Researcher: The target is an OmpA-like domain-containing protein from Gammaproteobacteria.

Target sequence: MKQLTLIILFLTGINVAYAQTTLPFPTTEAEIVQALTPQPDSQRQRKGFGTEGKGVKAIRDDNPKVGALILFDFNSAQIKSESYSLLREFANALQGGLSDTQIIIAGHTDNSGTEAYNLKLSKQRARAVRAFLISAYDIADNRLTIKAFGESQPIETNNTESGQMKNRRVEFIRE

Starting minibinder: PPREERFYKKFERIIRNFFRAMSKDDDDDDNFGGEFSDEHKQIFFNVIDEFFAEIKEALKKEQ

Modelled complex:
């Protein structure tokens, strides 16, 4: 009977693709503050609900988070200088609109290499970002903790270079 | 000159903050005995590189 096939496609295909539960990648202080600020219920907009809330993997969360495409040298936790301006925007946000927040810095990799290697690399990279923010921008060390996930939590396919680039990311998670 | 004093004070703060950040992160590393790890060297170079980029920009404004 063809009716079950239609229902399955409706529940699994259309809703998942439409929801677009993508991690935001803000690049300016204002965007970072906005993306990491919980929305009060009275200001919550339902028009974005299909992308954030109901019916699909987009869930309203008390732990807002963002991604950052921080560039590192190959197989290294050394931050490339091209990423200093992005980290300055994060530091400015943490010193301004997010000044009273606790932040988890979470490291992620693509699936190149072993799981154990990538877990260690993601930890070193998260630690490097944390230390850079504390050292260069005087962010209080007790505001920043780290987590490491290696390759275990992809947000895009690892079968394309663009997907792998998105998976090689750092996440800032407001506690 | 006041500019040199400001850079020197910022450098001291950066170094102090770097060692504070490193002392909190050693609970799972093999760097016993206080040796400066490759990870610590990488972070140190990043922090110093950013500081000197700031100096370079400040000197360009005086031309």
């Amino acid at each position: 009977m063809k009716q079950l096939t239609l229902i399955i496609l409706f529940l699994t295909g259309i809703n998942v693709a439409y929801a677009q539960t993508t991690l935001p990648f803000p690049t300016t202080e204002a965007e970072i503050v906005q993306a990491l600020t919980p929305q009060p219920d009275s200001q919550r907009q339902r028009k974005g609900f299909g992308t954030e809330g109901k019916g699909v993997k987009a869930i309203r969360d008390d732990n807002p988070k963002v991604g950052a495409l921080i560039l590192f040298d190959f197989n290294s936790a050394q931050i490339k200088s091209e990423s200093y301006s992005l980290l300055r925007e994060f530091a400015n946000a943490l010193q301004g609109g997010l000044s009273d927040t606790q932040i988890i810095i979470a490291g992620h990799t693509d699936n190149s290499g072993t799981e154990a290697y990538n877990l260690k690399l993601s930890k070193q990279r998260a630690r490097a970002v944390r230390a850079f923010l504390i050292s260069a921008y005087d962010i209080a060390d007790n505001r920043l903790t780290i987590k490491a996930f290696g390759e275990s939590q992809p947000i895009e396919t690892n079968n394309t270079e663009s997907g792998q680039m998105k998976n090689r990311r750092v996440e800032f998670i407001r506690e | 000159p006041p500019r040199e004093e400001r850079f020197y004070k910022k450098f001291e703060r950066i170094i102090r903050n770097f060692f504070r950040a490193m002392s909190k992160d050693d609970d799972d590393d093999d760097n016993f005995g206080g040796e400066f790890s490759d990870e610590h060297k990488q972070i140190f170079f990043n922090v110093i590189d950013e500081f000197f980029a700031e100096i370079k920009e400040a000197l360009k404004k005086e031309q």

All structures and binding effects here are computed, not measured.

The first trial is I14S, in the binder's first helix. What happens?

Modeller: Predicted affinity decreases. I14 only grazes the target's S135, and the serine variant has no reliable placement. So light a contact explains little, though isoleucine may also support the binder's own fold.

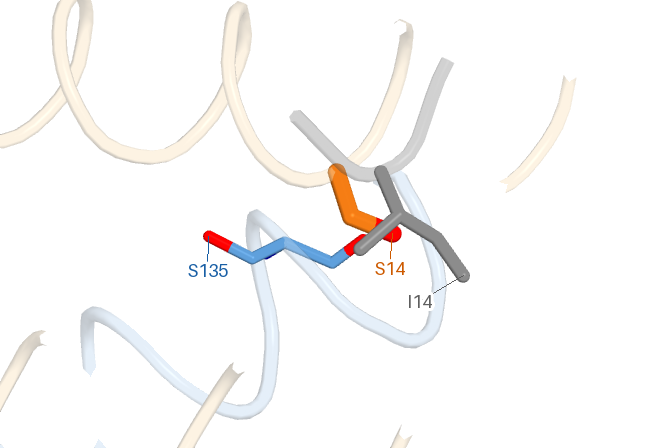
I14S beside target S135, with the old side chain in gray, the new one in orange and target residues in blue. Dashes in these pictures mark polar contacts in a single prediction; the discussion ignores those that don't recur across predictions.

Researcher: What about A21L, further along that helix?

Modeller: It ranks about the same, so alanine stays. Leucine rests against target A131 and I134, just as alanine does. Elsewhere, binder V47 picks up target A136, while binder N17 loses its packing against I134 and binder F18 its backbone hydrogen bond to S135.

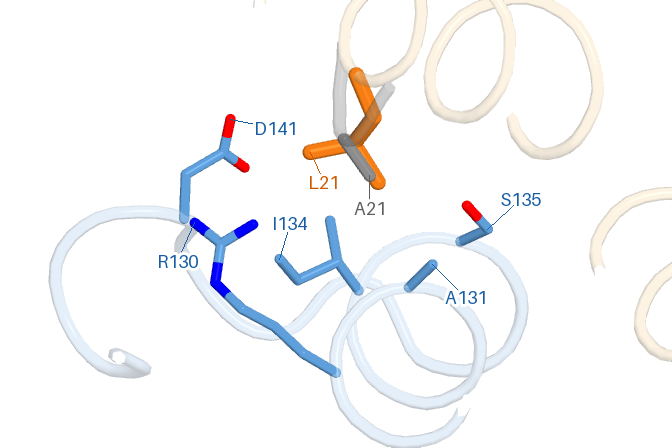
A21L with target R130, A131, I134, S135 and D141.

Researcher: And an aromatic ring there, A21F?

Modeller: The predicted effect is strongly negative, with no dependable bound arrangement. Since leucine is tolerated, the space by target A131 and I134 probably takes some extra bulk, but not a large, rigid ring.

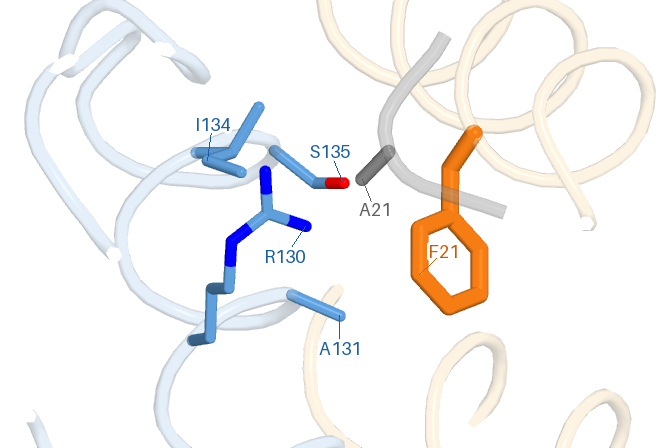
A21F with target R130, A131, I134 and S135.

Researcher: How does the neighbouring mutation R20H fare?

Modeller: It ranks worse. R20 lies against the target's D141, whereas the histidine variant's position is uncertain. A long, positive side chain plausibly suits that aspartate better than a shorter, mostly neutral ring.

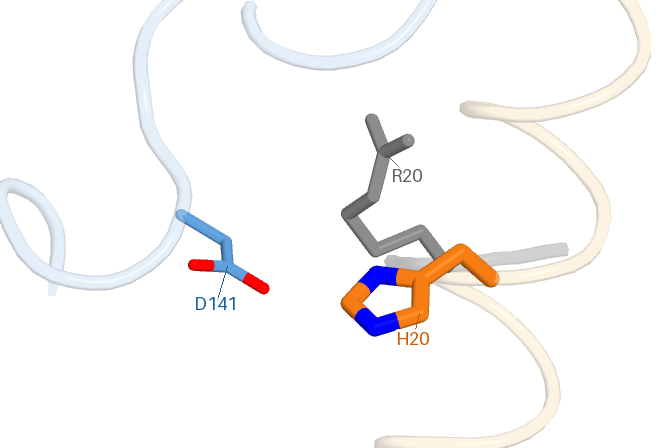
R20H beside target D141.

Researcher: In the binder's second helix, what does E39P do?

Modeller: Predicted affinity is essentially unchanged, and the mutation is not kept. E39 contacts target Q124 and forms a salt bridge with R127. Proline merely brushes Q124, while binder E50 gains packing against target Y137. That salt bridge appears dispensable.

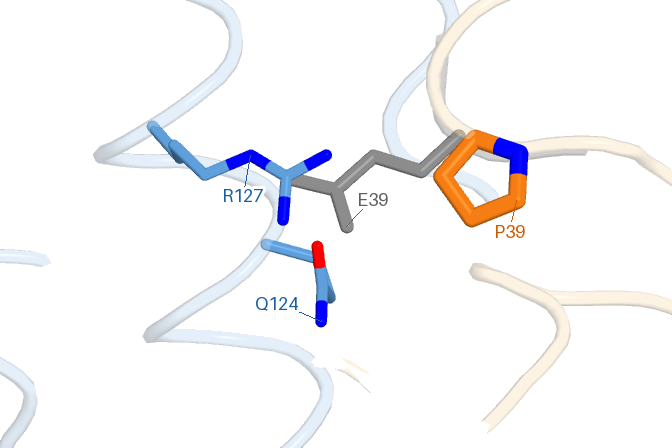
E39P with target Q124 and R127.

Researcher: Back in the first helix, what about F18N?

Modeller: It is predicted to weaken binding greatly. F18 hydrogen-bonds to target S135 through its backbone, and the variant cannot be placed with confidence. Asparagine has the same backbone, so that bond alone doesn't explain the loss.

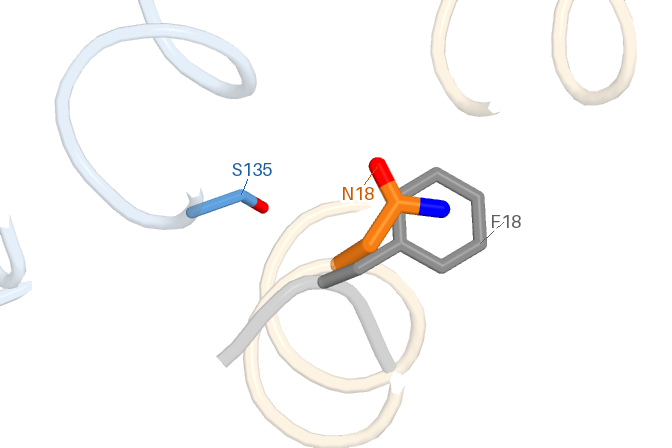
F18N beside target S135.

Researcher: E50D shortens an acidic side chain in the second helix. What follows?

Modeller: Predicted affinity decreases. E50 lies against target Y84 and F132, pairs with the charge of R88 and hydrogen-bonds to Y137. Aspartate gives no trustworthy complex. It may hold the charge in a less suitable spot, closer to the binder's backbone.

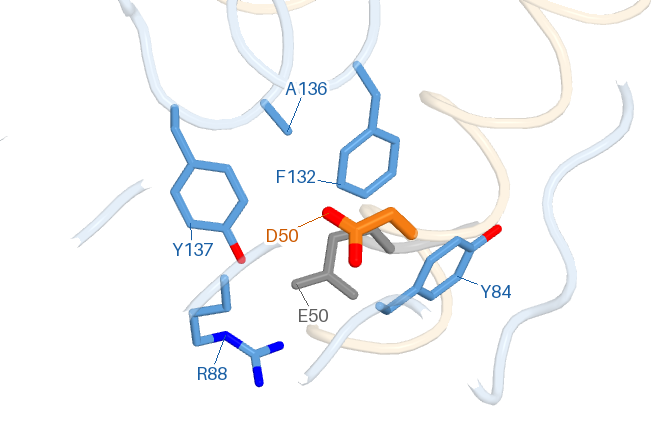
E50D with target Y84, R88, F132, A136 and Y137.

Researcher: And N46S, one turn earlier?

Modeller: It ranks better and becomes the current lead. Serine keeps the hydrogen bond to the backbone of target I79, the bond from its own backbone to Y84, and the contact with F132. It gives up asparagine's side-chain bond to Y84 and its packing against Q78 and I79, while binder E50 settles against target Y137. A smaller polar group may simply fit this site more comfortably.

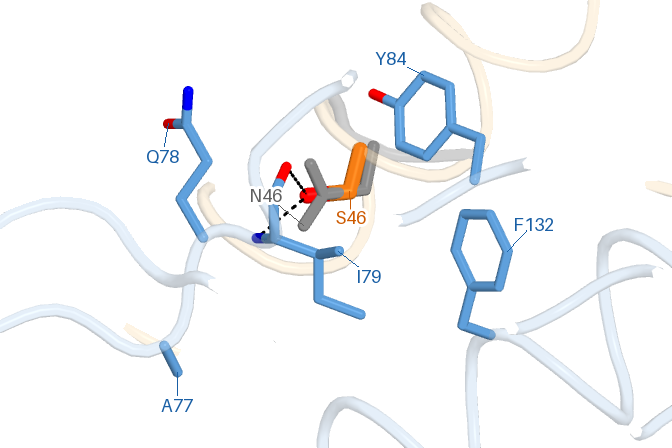
N46S with target A77, Q78, I79, Y84 and F132.

Researcher: With S46 carried forward, what does S23M do in the first helix?

Modeller: The predicted effect is negative. Neither serine nor methionine makes lasting contact with the target, so the contacts offer no explanation.

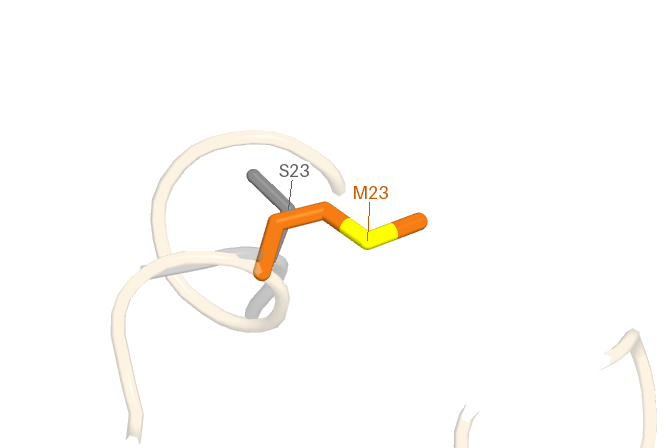
S23M, with no target residue near enough to show.

Researcher: What about D27E, in the binder's loop?

Modeller: The ranking hardly moves, so D27 stays. Neither acid engages the target steadily. The salt bridge from binder R20 to target D141 disappears, as does the contact of binder F45 with target Q78, at no evident cost.

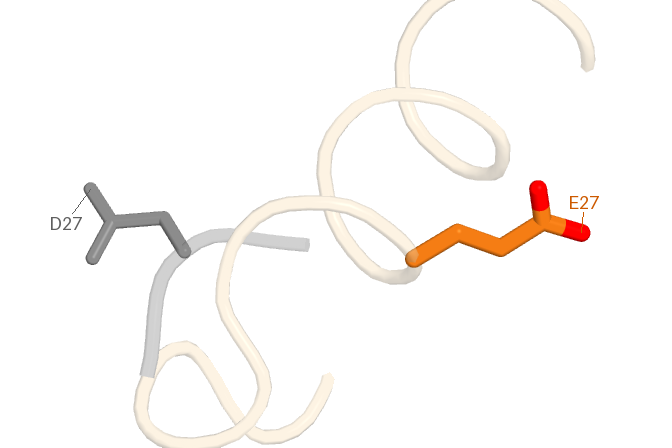
D27E, with the old binder overlaid on the new pose and no target residue near enough to show.

Researcher: How does Q42K fare in the second helix?

Modeller: It ranks far worse than the current lead. Q42 hydrogen-bonds to target S76 and the backbone of A77, and leans on Q78. Lysine retains only the Q78 contact, and binder E50 loses its packing against target Y137. Glutamine's amide, which can both donate and accept hydrogen bonds, seems better matched to this target loop.

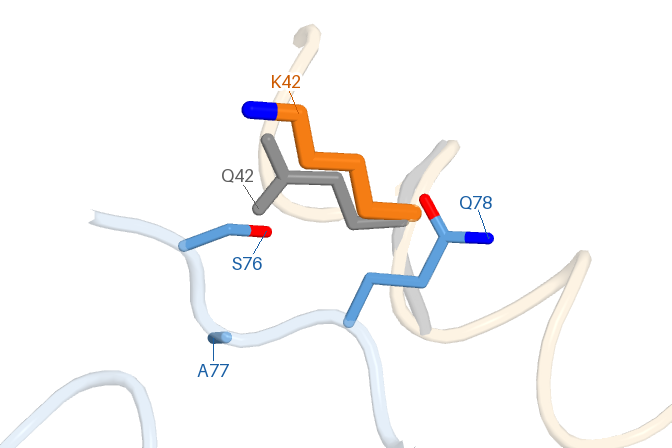
Q42K with target S76, A77 and Q78.

Researcher: What does reversing a charge with E39R do?

Modeller: Predicted affinity decreases sharply. The glutamate that pairs with target R127 is gone, and no convincing complex emerges. Because proline is tolerated here, the missing salt bridge is unlikely to be the whole cause. Repulsion from R127, or arginine's bulk, is more plausible.

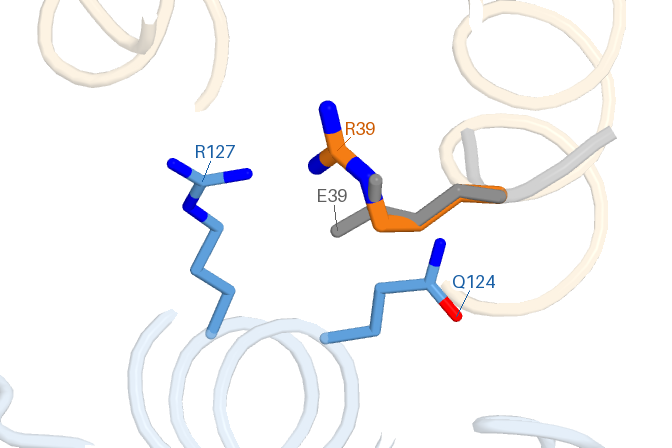
E39R with target Q124 and R127.

Researcher: And F18L, in the first helix?

Modeller: It ranks far worse. As with asparagine, the binding geometry is uncertain, and with it the backbone bond to target S135. Hydrophobic character alone seems insufficient. The phenyl ring may brace the binder's helices, though the target contacts don't establish that.

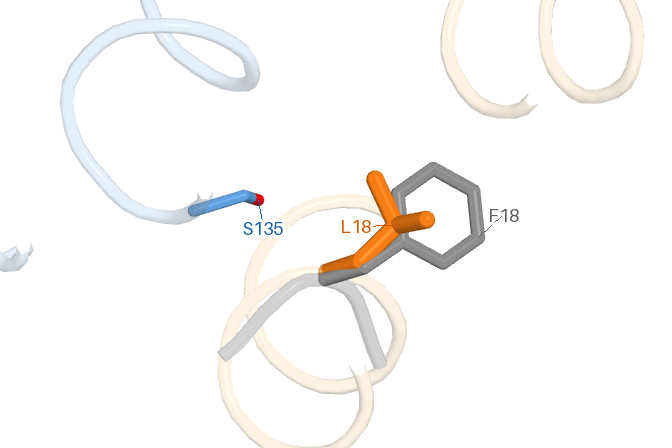
F18L beside target S135.

Researcher: What happens with A53L, further down the second helix?

Modeller: Predicted affinity increases, and L53 joins S46 in the current lead. Alanine has no persistent target contact, but leucine reaches the target's Y84. Covering more of that aromatic ring with a nonpolar side chain probably extends the interface.

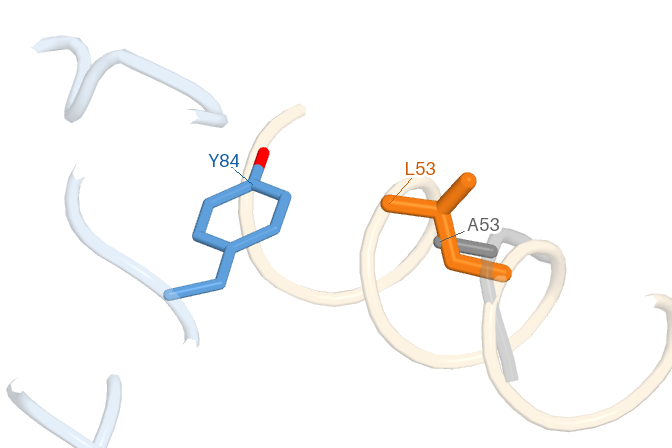
A53L beside target Y84.

Researcher: What about N17R, in the first helix?

Modeller: It is predicted to weaken binding. N17 touches target I134 and hydrogen-bonds to its backbone and to D138. Arginine keeps the I134 contacts, bonds to the S135 backbone, lies against S135 and D138, and forms a salt bridge with D138. Binder K24 also pairs with target D141. However, packing is lost between binder R20 and D141, and between binder E50 and target Y137. Those losses, or the cost of ordering a flexible arginine, may outweigh the gains.

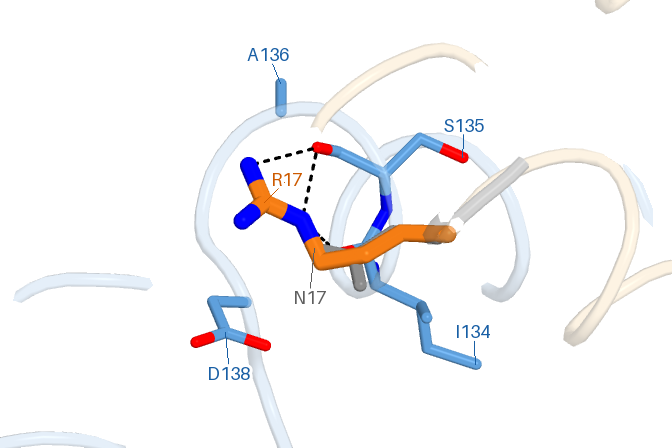
N17R with target I134, S135, A136 and D138.

Researcher: How does Q42K do now that L53 is present?

Modeller: The predicted effect is again negative. Lysine still touches target Q78 but loses glutamine's hydrogen bond to the A77 backbone. A new contact between binder V47 and target A136 apparently fails to compensate. Both lysine trials lose the A77 bond, which suggests it matters.

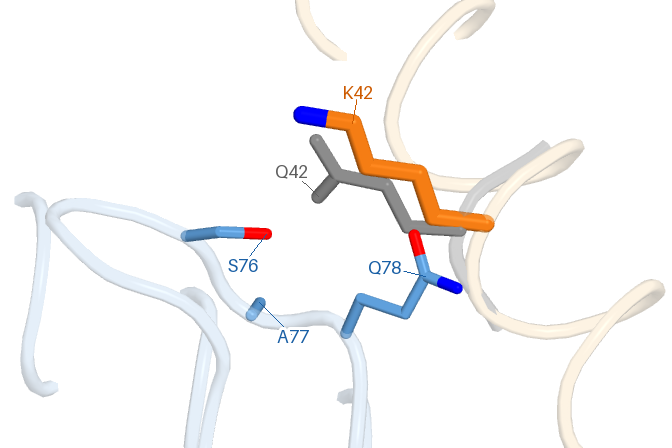
Q42K in the L53 design, with target S76, A77 and Q78.

Researcher: And E50N, in the second helix?

Modeller: It is predicted to strengthen binding, and enters the current lead. Asparagine stays against target Y84 and F132 but gives up the R88 salt bridge and the contacts with Y137. Binder E54 now hydrogen-bonds to Y137 instead. Since the similarly sized aspartate ranks worse, a short side chain may need to be neutral beside these rings. That comparison is imperfect, because the aspartate trial lacks S46 and L53.

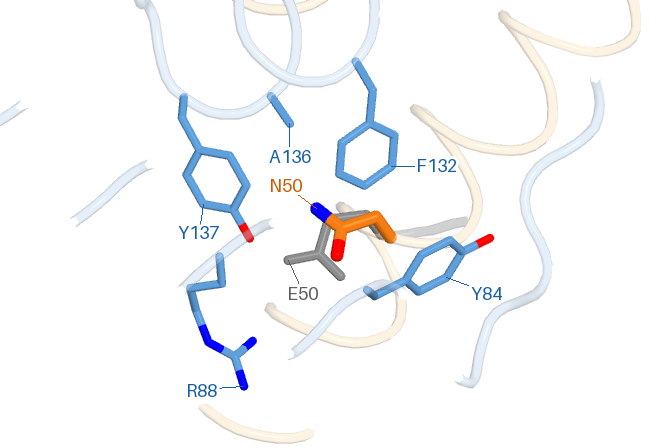
E50N with target Y84, R88, F132, A136 and Y137.

Researcher: Which design is best overall?

Modeller: The one carrying N46S, E50N and A53L. It ranks far better than the start, and its interface is predicted with confidence.

Final sequence: PPREERFYKKFERIIRNFFRAMSKDDDDDDNFGGEFSDEHKQIFFSVIDNFFLEIKEALKKEQ

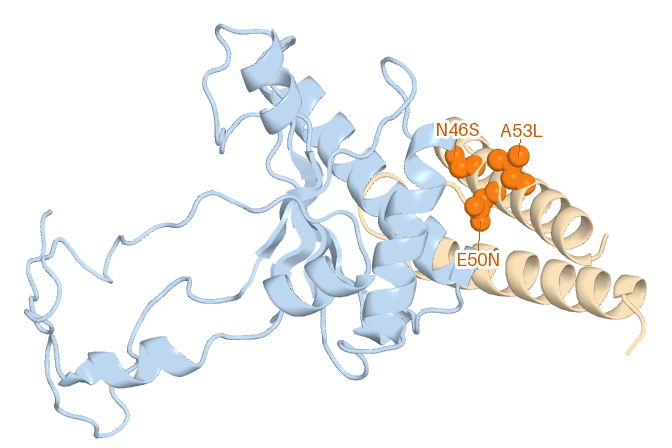
The final complex, with the target in pale blue, the binder in pale orange and the side chains changed by N46S, E50N and A53L as orange spheres.

Researcher: What does this target want from a binder?

Modeller: The predictions favor a second helix that covers the target's aromatic patch at Y84 and F132, largely with uncharged side chains: a small polar serine at 46, valine at 47, a neutral amide at 50 and leucine at 53. Alongside these, binder D49 and E54 hydrogen-bond to target Y84 and Y137 respectively. The neighbouring target loop offers backbone hydrogen bonds, at A77 for binder Q42 and at I79 for binder S46.

On the first helix, which faces the target from R130 to D141, they favor keeping hydrophobic I14, the compact amide of N17, aromatic F18 and positive R20, with alanine or leucine at 21. Binder position 39, near target R127, accepts glutamate or proline.

The predictions most strongly disfavor replacing the binder's F18 with leucine or asparagine, or placing phenylalanine at 21, arginine at 39 or lysine at 42. They also argue against arginine at 17, methionine at 23 and aspartate at 50. At this site, a well-fitted side chain appears to count for more than an extra salt bridge.